The starting design is an 87-residue minibinder that rests two helices against a DUF7716 domain-containing protein from Pseudomonadota.

Target sequence: MGKITKLLDVVGRLSDFDEEDTIYVSEPWTEDSDAMVATAPDDTMVPPKAAAKAGLTYFIEIFIAIEVIEGWIASQKEKPSLSAICDRLIYYATYDA

Starting binder sequence: SAERLEEILDEYFQEIVKVIKAKAEEAVAKVGGGEEAEKLERQARRHIRRVKRKLFRLYRVAKAAGGAGAEEWLRQEAQAILEEVKN

Co-folded model of the target and the binder:
């Protein structure tokens, strides 16, 4: 059963999760939003039962989040803060850019 | 309604998944197993995930627009993705 924490906490621990898992987050998306990492079904858009019961919606897969963050950090002059990383990820999840 | 848009989205996703999996199974059969088969299966799962992201983006756009035009637009865009996957 996935544990509900803050999105910021999940972003700070991305390497601890299975890359094939998915982050589900409460809307509106902020670093303080409730978040859960869970295994998504391959054959439906419907969230896992635990995420749905918690009112959490699809945010991004772990492997995509890592790719986005690594690419963005590489483009920065200085190492970004965790909050800045989280904000970048929220921006990407919202605009796919 | 949001429920209608979700139904449309899930119907297309299920069809897209069938196509991606069928192509992956065909490719896996040609390599016979092992590390290369595992790589192809992983690639298929990640392709499915990337399509899921595209479909969620279309859903959010359609939901914001609303109405019968949004349903038709969503069907058109999702159908285009299905055709891309088939090719």
């Amino acid at each position: 059963m996935g544990k509900i924490t803050k999105l910021l906490d999940v972003v700070g621990r991305l390497s601890d999760f299975d890359e094939e898992d998915t982050i589900y987050v409460s809307e509106p998306w902020t670093e303080d939003s409730d978040a859960m990492v869970a295994t998504a079904p391959d054959d439906t858009m419907v969230p896992p039962k635990a995420a749905a019961k918690a009112g959490l919606t699809y945010f991004i897969e772990i492997f995509i989040a890592i790719e986005v963050i690594e690419g963005w950090i590489a483009s920065q002059k200085e190492k970004p803060s965790l909050s800045a990383i989280c904000d970048r990820l929220i921006y990407y999840a919202t605009y796919d850019a | 309604s949001a429920e209608r848009l979700e139904e449309i989205l899930d119907e297309y996703f299920q069809e897209i998944v069938k196509v991606i999996k069928a192509k992956a199974e065909e490719a896996v059969a040609k390599v016979g197993g092992g590390e290369e088969a595992e790589k192809l299966e992983r690639q298929a799962r990640r392709h499915i995930r990337r399509v899921k992201r595209k479909l969620f983006r279309l859903y959010r756009v359609a939901k914001a627009a609303g109405g019968a035009g949004a349903e038709e637009w969503l069907r058109q865009e999702a159908q285009a993705i299905l055709e891309e996957v088939k090719n």

All structures and changes in binding here are predicted, not measured. Binder helix 1 lays Asp10 and Phe13 along the target loop from Asp42 to Met45. Helix 2 presents arginines to the target's acidic side chains and covers its Tyr58, Ile60 and Phe63.

The Arg53→His variant is built from the starting design, and is predicted to be much the stronger binder. On helix 2, arginine hydrogen-bonds to target Tyr58 and the Phe59 backbone and pairs with Asp96. Histidine gives up these links but still lies against target Tyr58, Ile60, Ile64 and Tyr92, suggesting that a compact ring suits this largely hydrophobic patch. This variant becomes the incumbent, the base for further mutations.

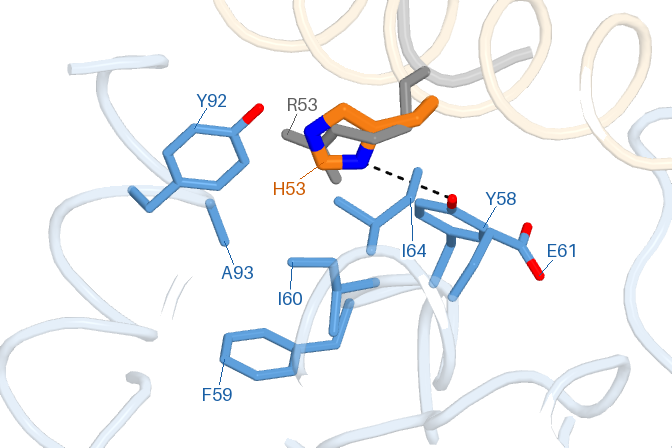
Arg53→His, with the old side chain gray, the new one orange and target residues, including Tyr58, Ile60, Ile64 and Tyr92, blue. Only one of the repeated predictions is pictured each time, with dashes for its possible hydrogen bonds; the text follows the consensus of the predictions, so the two can differ.

Variant Arg49→Tyr, modelled against the target, shows a loss in affinity. This helix 2 arginine forms salt bridges with target Asp42 and Glu61 and hydrogen bonds with Thr22 and the Glu20 and Ala40 backbones. Tyrosine offers only packing, probably a poor trade in such acidic surroundings.

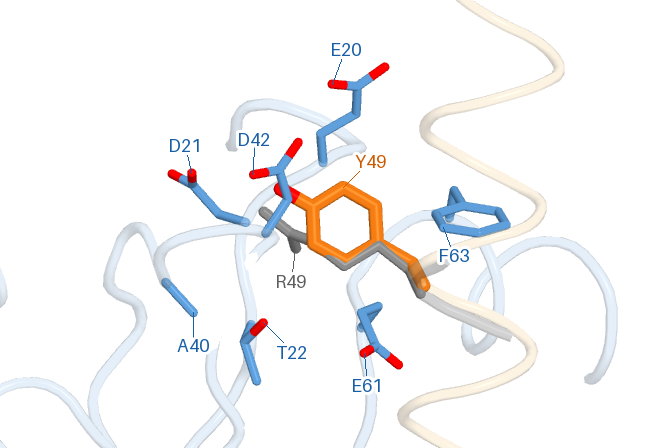
Arg49→Tyr among target Glu20, Asp42, Glu61 and Phe63.

With Asp10→Glu + Arg49→Lys on the binder, computed affinity increases relative to the incumbent. On helix 1, glutamate preserves the hydrogen bonds to target Thr44 and the Met45 backbone, while its packing shifts from Met45 to Thr44. Lysine has fewer polar partners than arginine but retains target Glu61 and the Glu20 backbone. Neither mutation can be credited alone, and both carry forward.

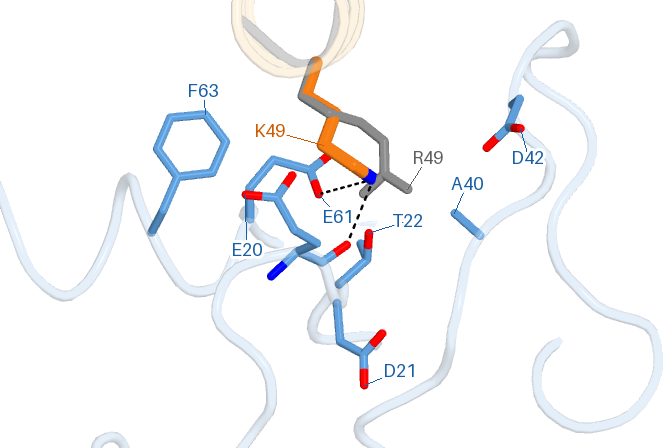
Arg49→Lys beside target Glu20, Thr22, Glu61 and Phe63.

With Phe13→Leu + Arg46→Trp in place, predicted binding falls sharply. Leucine touches the same target loop residues as phenylalanine, with a smaller side chain. Tryptophan, on helix 2, stays against target Phe63 but cannot replace arginine's salt bridges to Glu19 and Glu20. Either change could be costly.

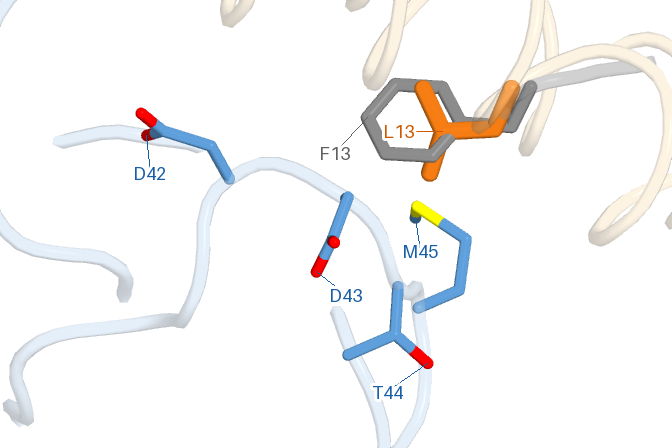
Phe13→Leu against target Asp43, Thr44 and Met45.

Modelled binding strength for Ile48→Pro + Phe56→Ile seems far lower than for the incumbent. Binder Ile48 only grazes target Asp42, so little contact is at stake, but proline may distort helix 2. Isoleucine at 56 still meets target Met45 and Tyr58, though without an aromatic face.

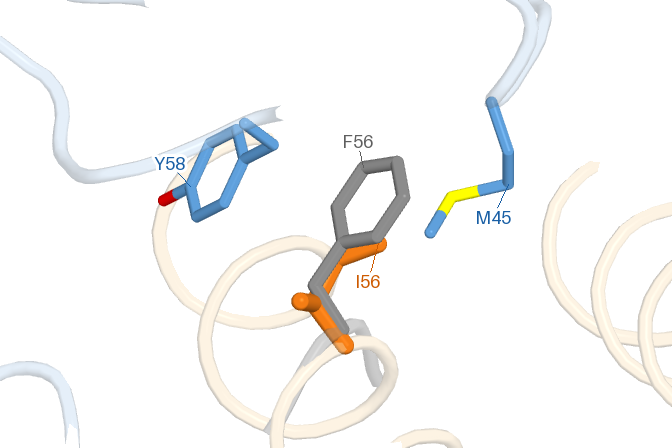
Phe56→Ile beside target Met45 and Tyr58.

Given Phe13→Lys, the variant is expected to fall well short of the incumbent in binding. Lysine gains a hydrogen bond to the target's Asp43 backbone and still touches Met45, but loses the packing along Asp43 and Thr44. The ring's broad coverage of the loop appears to be worth more than the new bond.

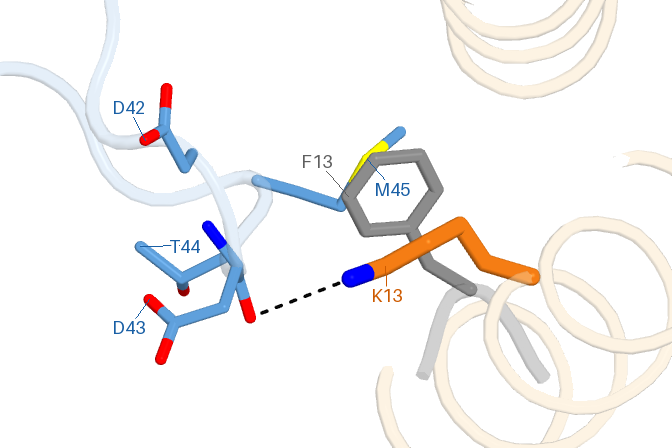
Phe13→Lys along target residues Asp42 to Met45.

The Phe13→Leu + His53→Arg variant, built from the incumbent, is predicted to be the weaker binder. Leucine again keeps the loop contacts. Arginine restores polar links to target Tyr58, Phe59 and Asp96 but leaves Ile64. The result fits the earlier preference for histidine, although leucine may share the cost.

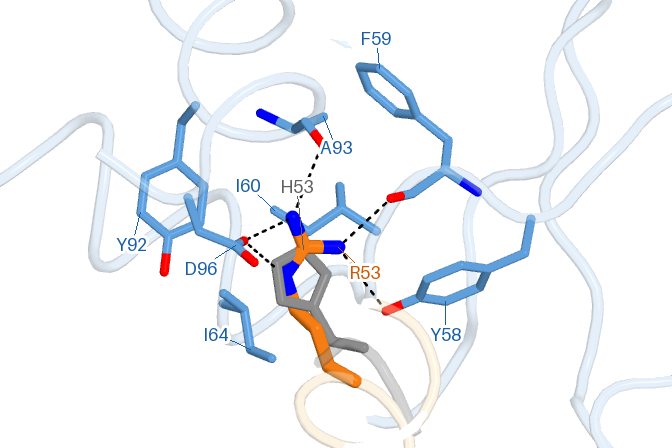
His53→Arg among target Tyr58, Phe59, Ile64 and Asp96.

Variant Ile48→Met + Lys49→Glu shows a large loss in computed affinity. Methionine finds no lasting partner on the target. Glutamate puts a negative charge beside target Glu61, where lysine made a salt bridge, so repulsion is the likelier cause.

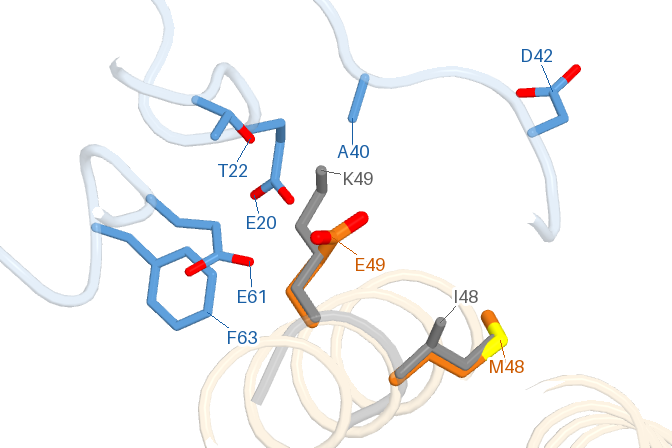
Lys49→Glu and Ile48→Met with target Glu20, Asp42 and Glu61.

With Lys52→Val + Leu55→Met on the binder, predicted affinity decreases greatly. From helix 2, lysine donates hydrogen bonds to the target backbone at Pro41 and Thr44 and leans on Met45 and Tyr58; valine keeps only Tyr58. Methionine preserves leucine's contact with target Met45, which points toward the missing lysine as the larger problem.

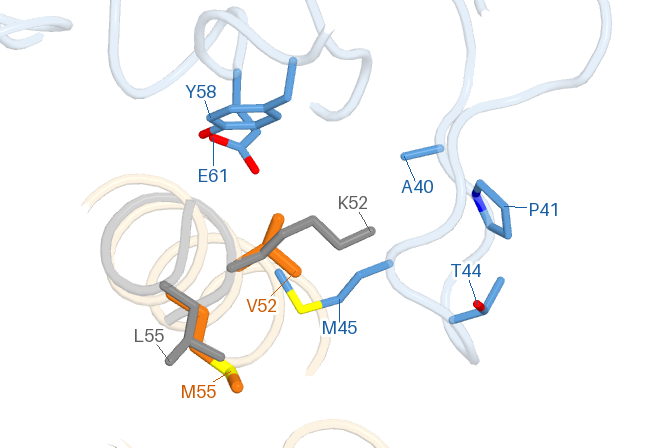
Lys52→Val and Leu55→Met near target Pro41, Thr44, Met45 and Tyr58.

With Leu9→Ala + Leu55→Thr in place, modelled binding stays about level. Alanine on helix 1 settles against target Met45, which the leucine only brushed, and threonine at 55 maintains its own contact with that methionine. The smaller pair seems tolerated, but the incumbent stays.

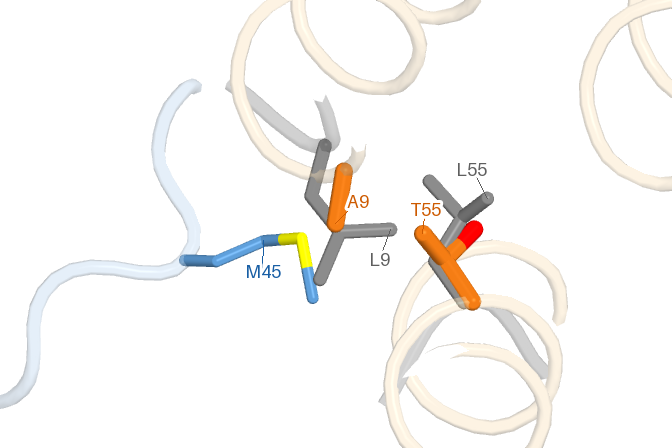
Leu55→Thr and Leu9→Ala around target Met45.

Predicted binding strength for Phe13→Asp + Phe56→Ile is far lower than for the incumbent. Aspartate loses the packing against target Asp43 and Thr44 and brings negative charge to an already acidic loop. Isoleucine retains target Met45 and Tyr58, but the removal of either ring may contribute.

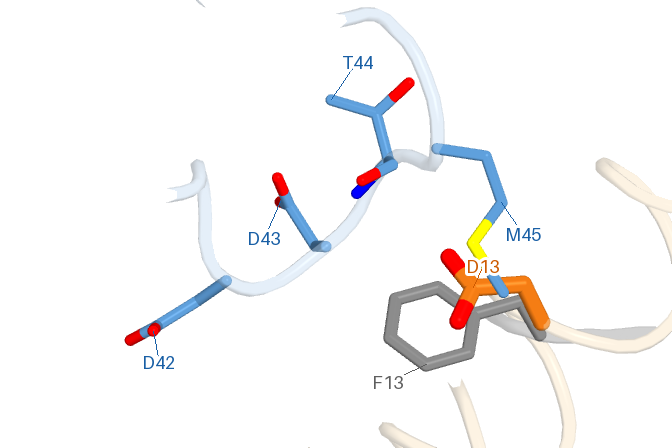
Phe13→Asp facing target Asp42, Asp43, Thr44 and Met45.

Given Lys49→Asn + Leu55→Val, binding is expected to fall far below the incumbent's. Short, neutral asparagine still touches target Glu61 and Phe63 but loses the Glu61 salt bridge and the bond to the Glu20 backbone. Valine scarcely reaches target Met45. Lost charge and lost reach plausibly both matter.

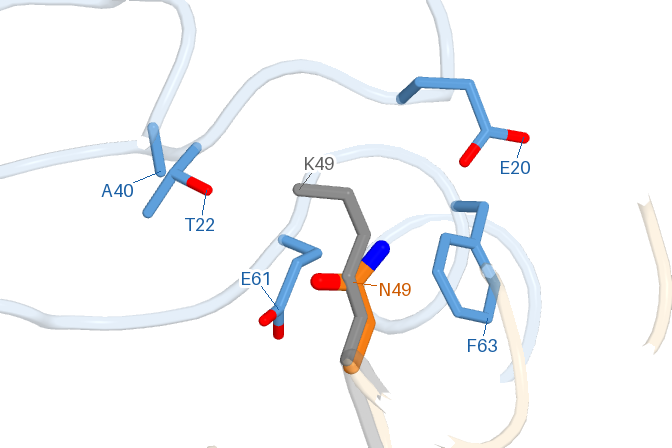
Lys49→Asn near target Glu20, Glu61 and Phe63.

The Arg60→Ile variant, built from the incumbent, is predicted to be much the weaker binder. The helix 2 arginine lies against target Trp29, whereas isoleucine makes no persistent contact. A long cationic side chain can interact favorably with an indole ring, which may explain the preference. Salt bridges to target Glu20 and Glu61 also disappear elsewhere.

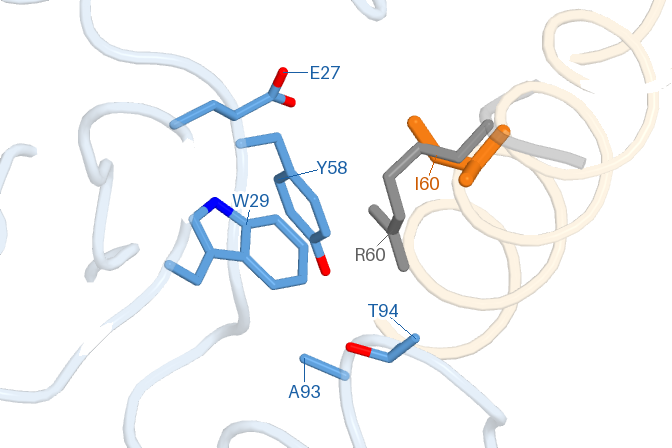
Arg60→Ile with target Trp29, Tyr58 and Ala93.

Variant His53→Arg + Arg60→Leu, modelled against the target, shows a loss in affinity. Arginine at 53 bonds to the target backbone at Phe59 and Ala93 but gives up Ile64, and leucine hardly meets target Trp29. The contacts do not clearly explain why this pair costs less than Arg60→Ile alone.

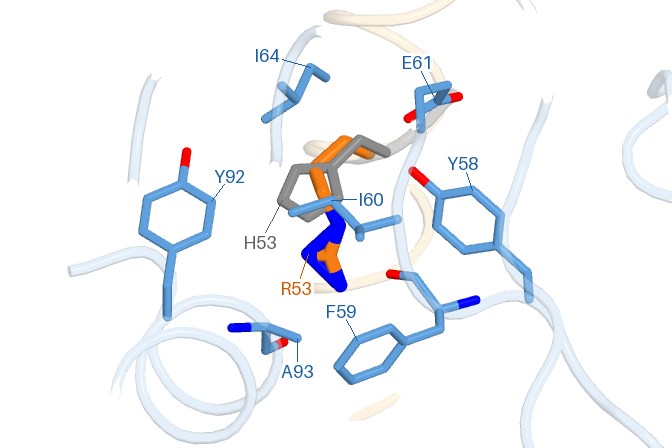
His53→Arg beside target Tyr58, Phe59, Ile60 and Ala93.

With Phe13→Asn + Phe56→Val on the binder, computed affinity drops steeply. Asparagine touches only Met45 of the target loop, while valine still reaches target Met45 and Tyr58. Since both replacements are neutral, the loss of aromatic surface seems able to hurt without any added charge repulsion.

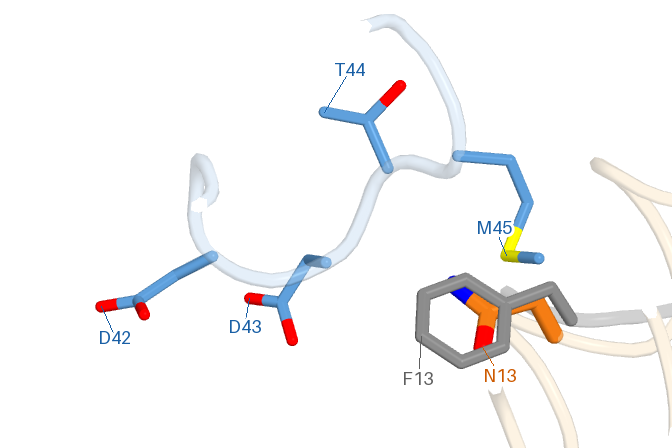
Phe13→Asn along target residues Asp42 to Met45.

With Arg57→Met in place, predicted binding stays roughly level. Methionine, on helix 2, remains against target Asp96 without arginine's salt bridge, so that charge pair apparently adds little. The incumbent is kept.

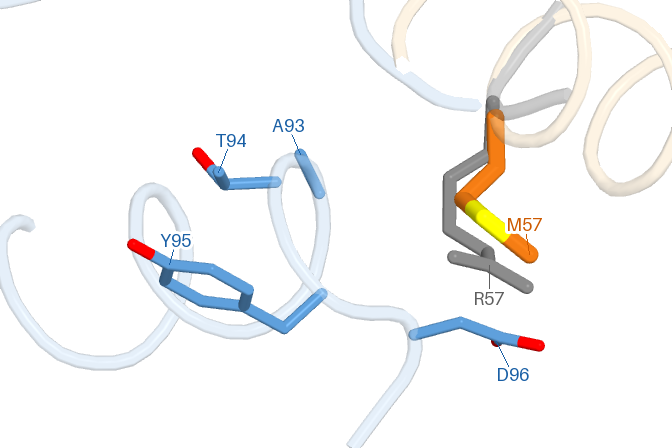
Arg57→Met near target Thr94, Tyr95 and Asp96.

Modelled binding strength for Leu9→Ala + Arg57→Phe seems higher than for the incumbent. Alanine again settles against target Met45. Where arginine engaged only target Asp96, phenylalanine spreads across Thr94, Tyr95 and Asp96, and binder Lys54 takes over the salt bridge. The wider packing is a plausible source of the gain, though no variant isolates it. Both mutations are kept.

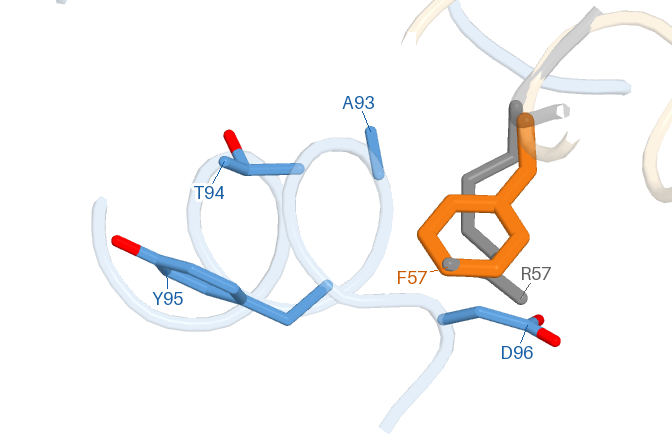
Arg57→Phe against target Thr94, Tyr95 and Asp96.

The best design overall carries Leu9→Ala + Asp10→Glu + Arg49→Lys + Arg53→His + Arg57→Phe. It is predicted to bind far better than the start, with a confidently modelled interface.

Final binder sequence: SAERLEEIAEEYFQEIVKVIKAKAEEAVAKVGGGEEAEKLERQARRHIKRVKHKLFFLYRVAKAAGGAGAEEWLRQEAQAILEEVKN

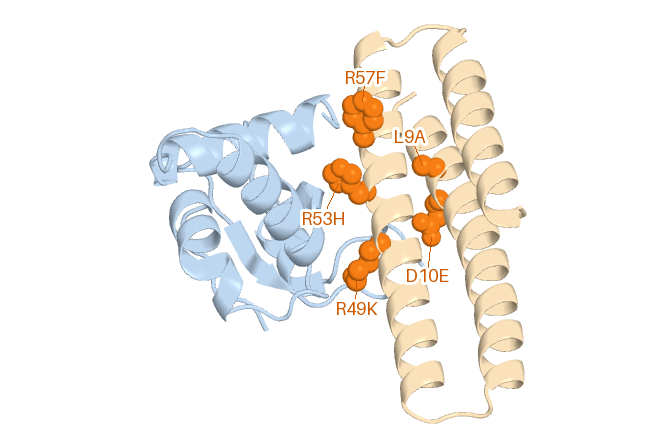
The final complex, with the target pale blue, the binder pale orange and side chains that differ from the start as orange spheres.

The predictions favor a binder that combines ring packing with well-placed positive charge. On helix 1, they favor Phe13 covering the target's Asp42 to Met45 loop, with an acidic residue at 10 hydrogen-bonding alongside. On helix 2, they favor compact His53 in the hydrophobic patch, a cation at 49 facing target Glu61, and Arg60 reaching target Trp29. Paired mutations give less direct support for binder Arg46 beside target Glu19 and Glu20, binder Lys52 holding the loop backbone, and aromatic rings at 56 and 57. Binder positions 9 and 55 can take alanine and threonine together.

The changes to avoid, by these predictions, are polar or charged replacements at 13, neutral or acidic residues at 49, arginine at 53, aliphatic residues at 60 and probably proline within helix 2. Extra hydrogen bonds are not expected to improve binding here when they come at the expense of a well-seated ring.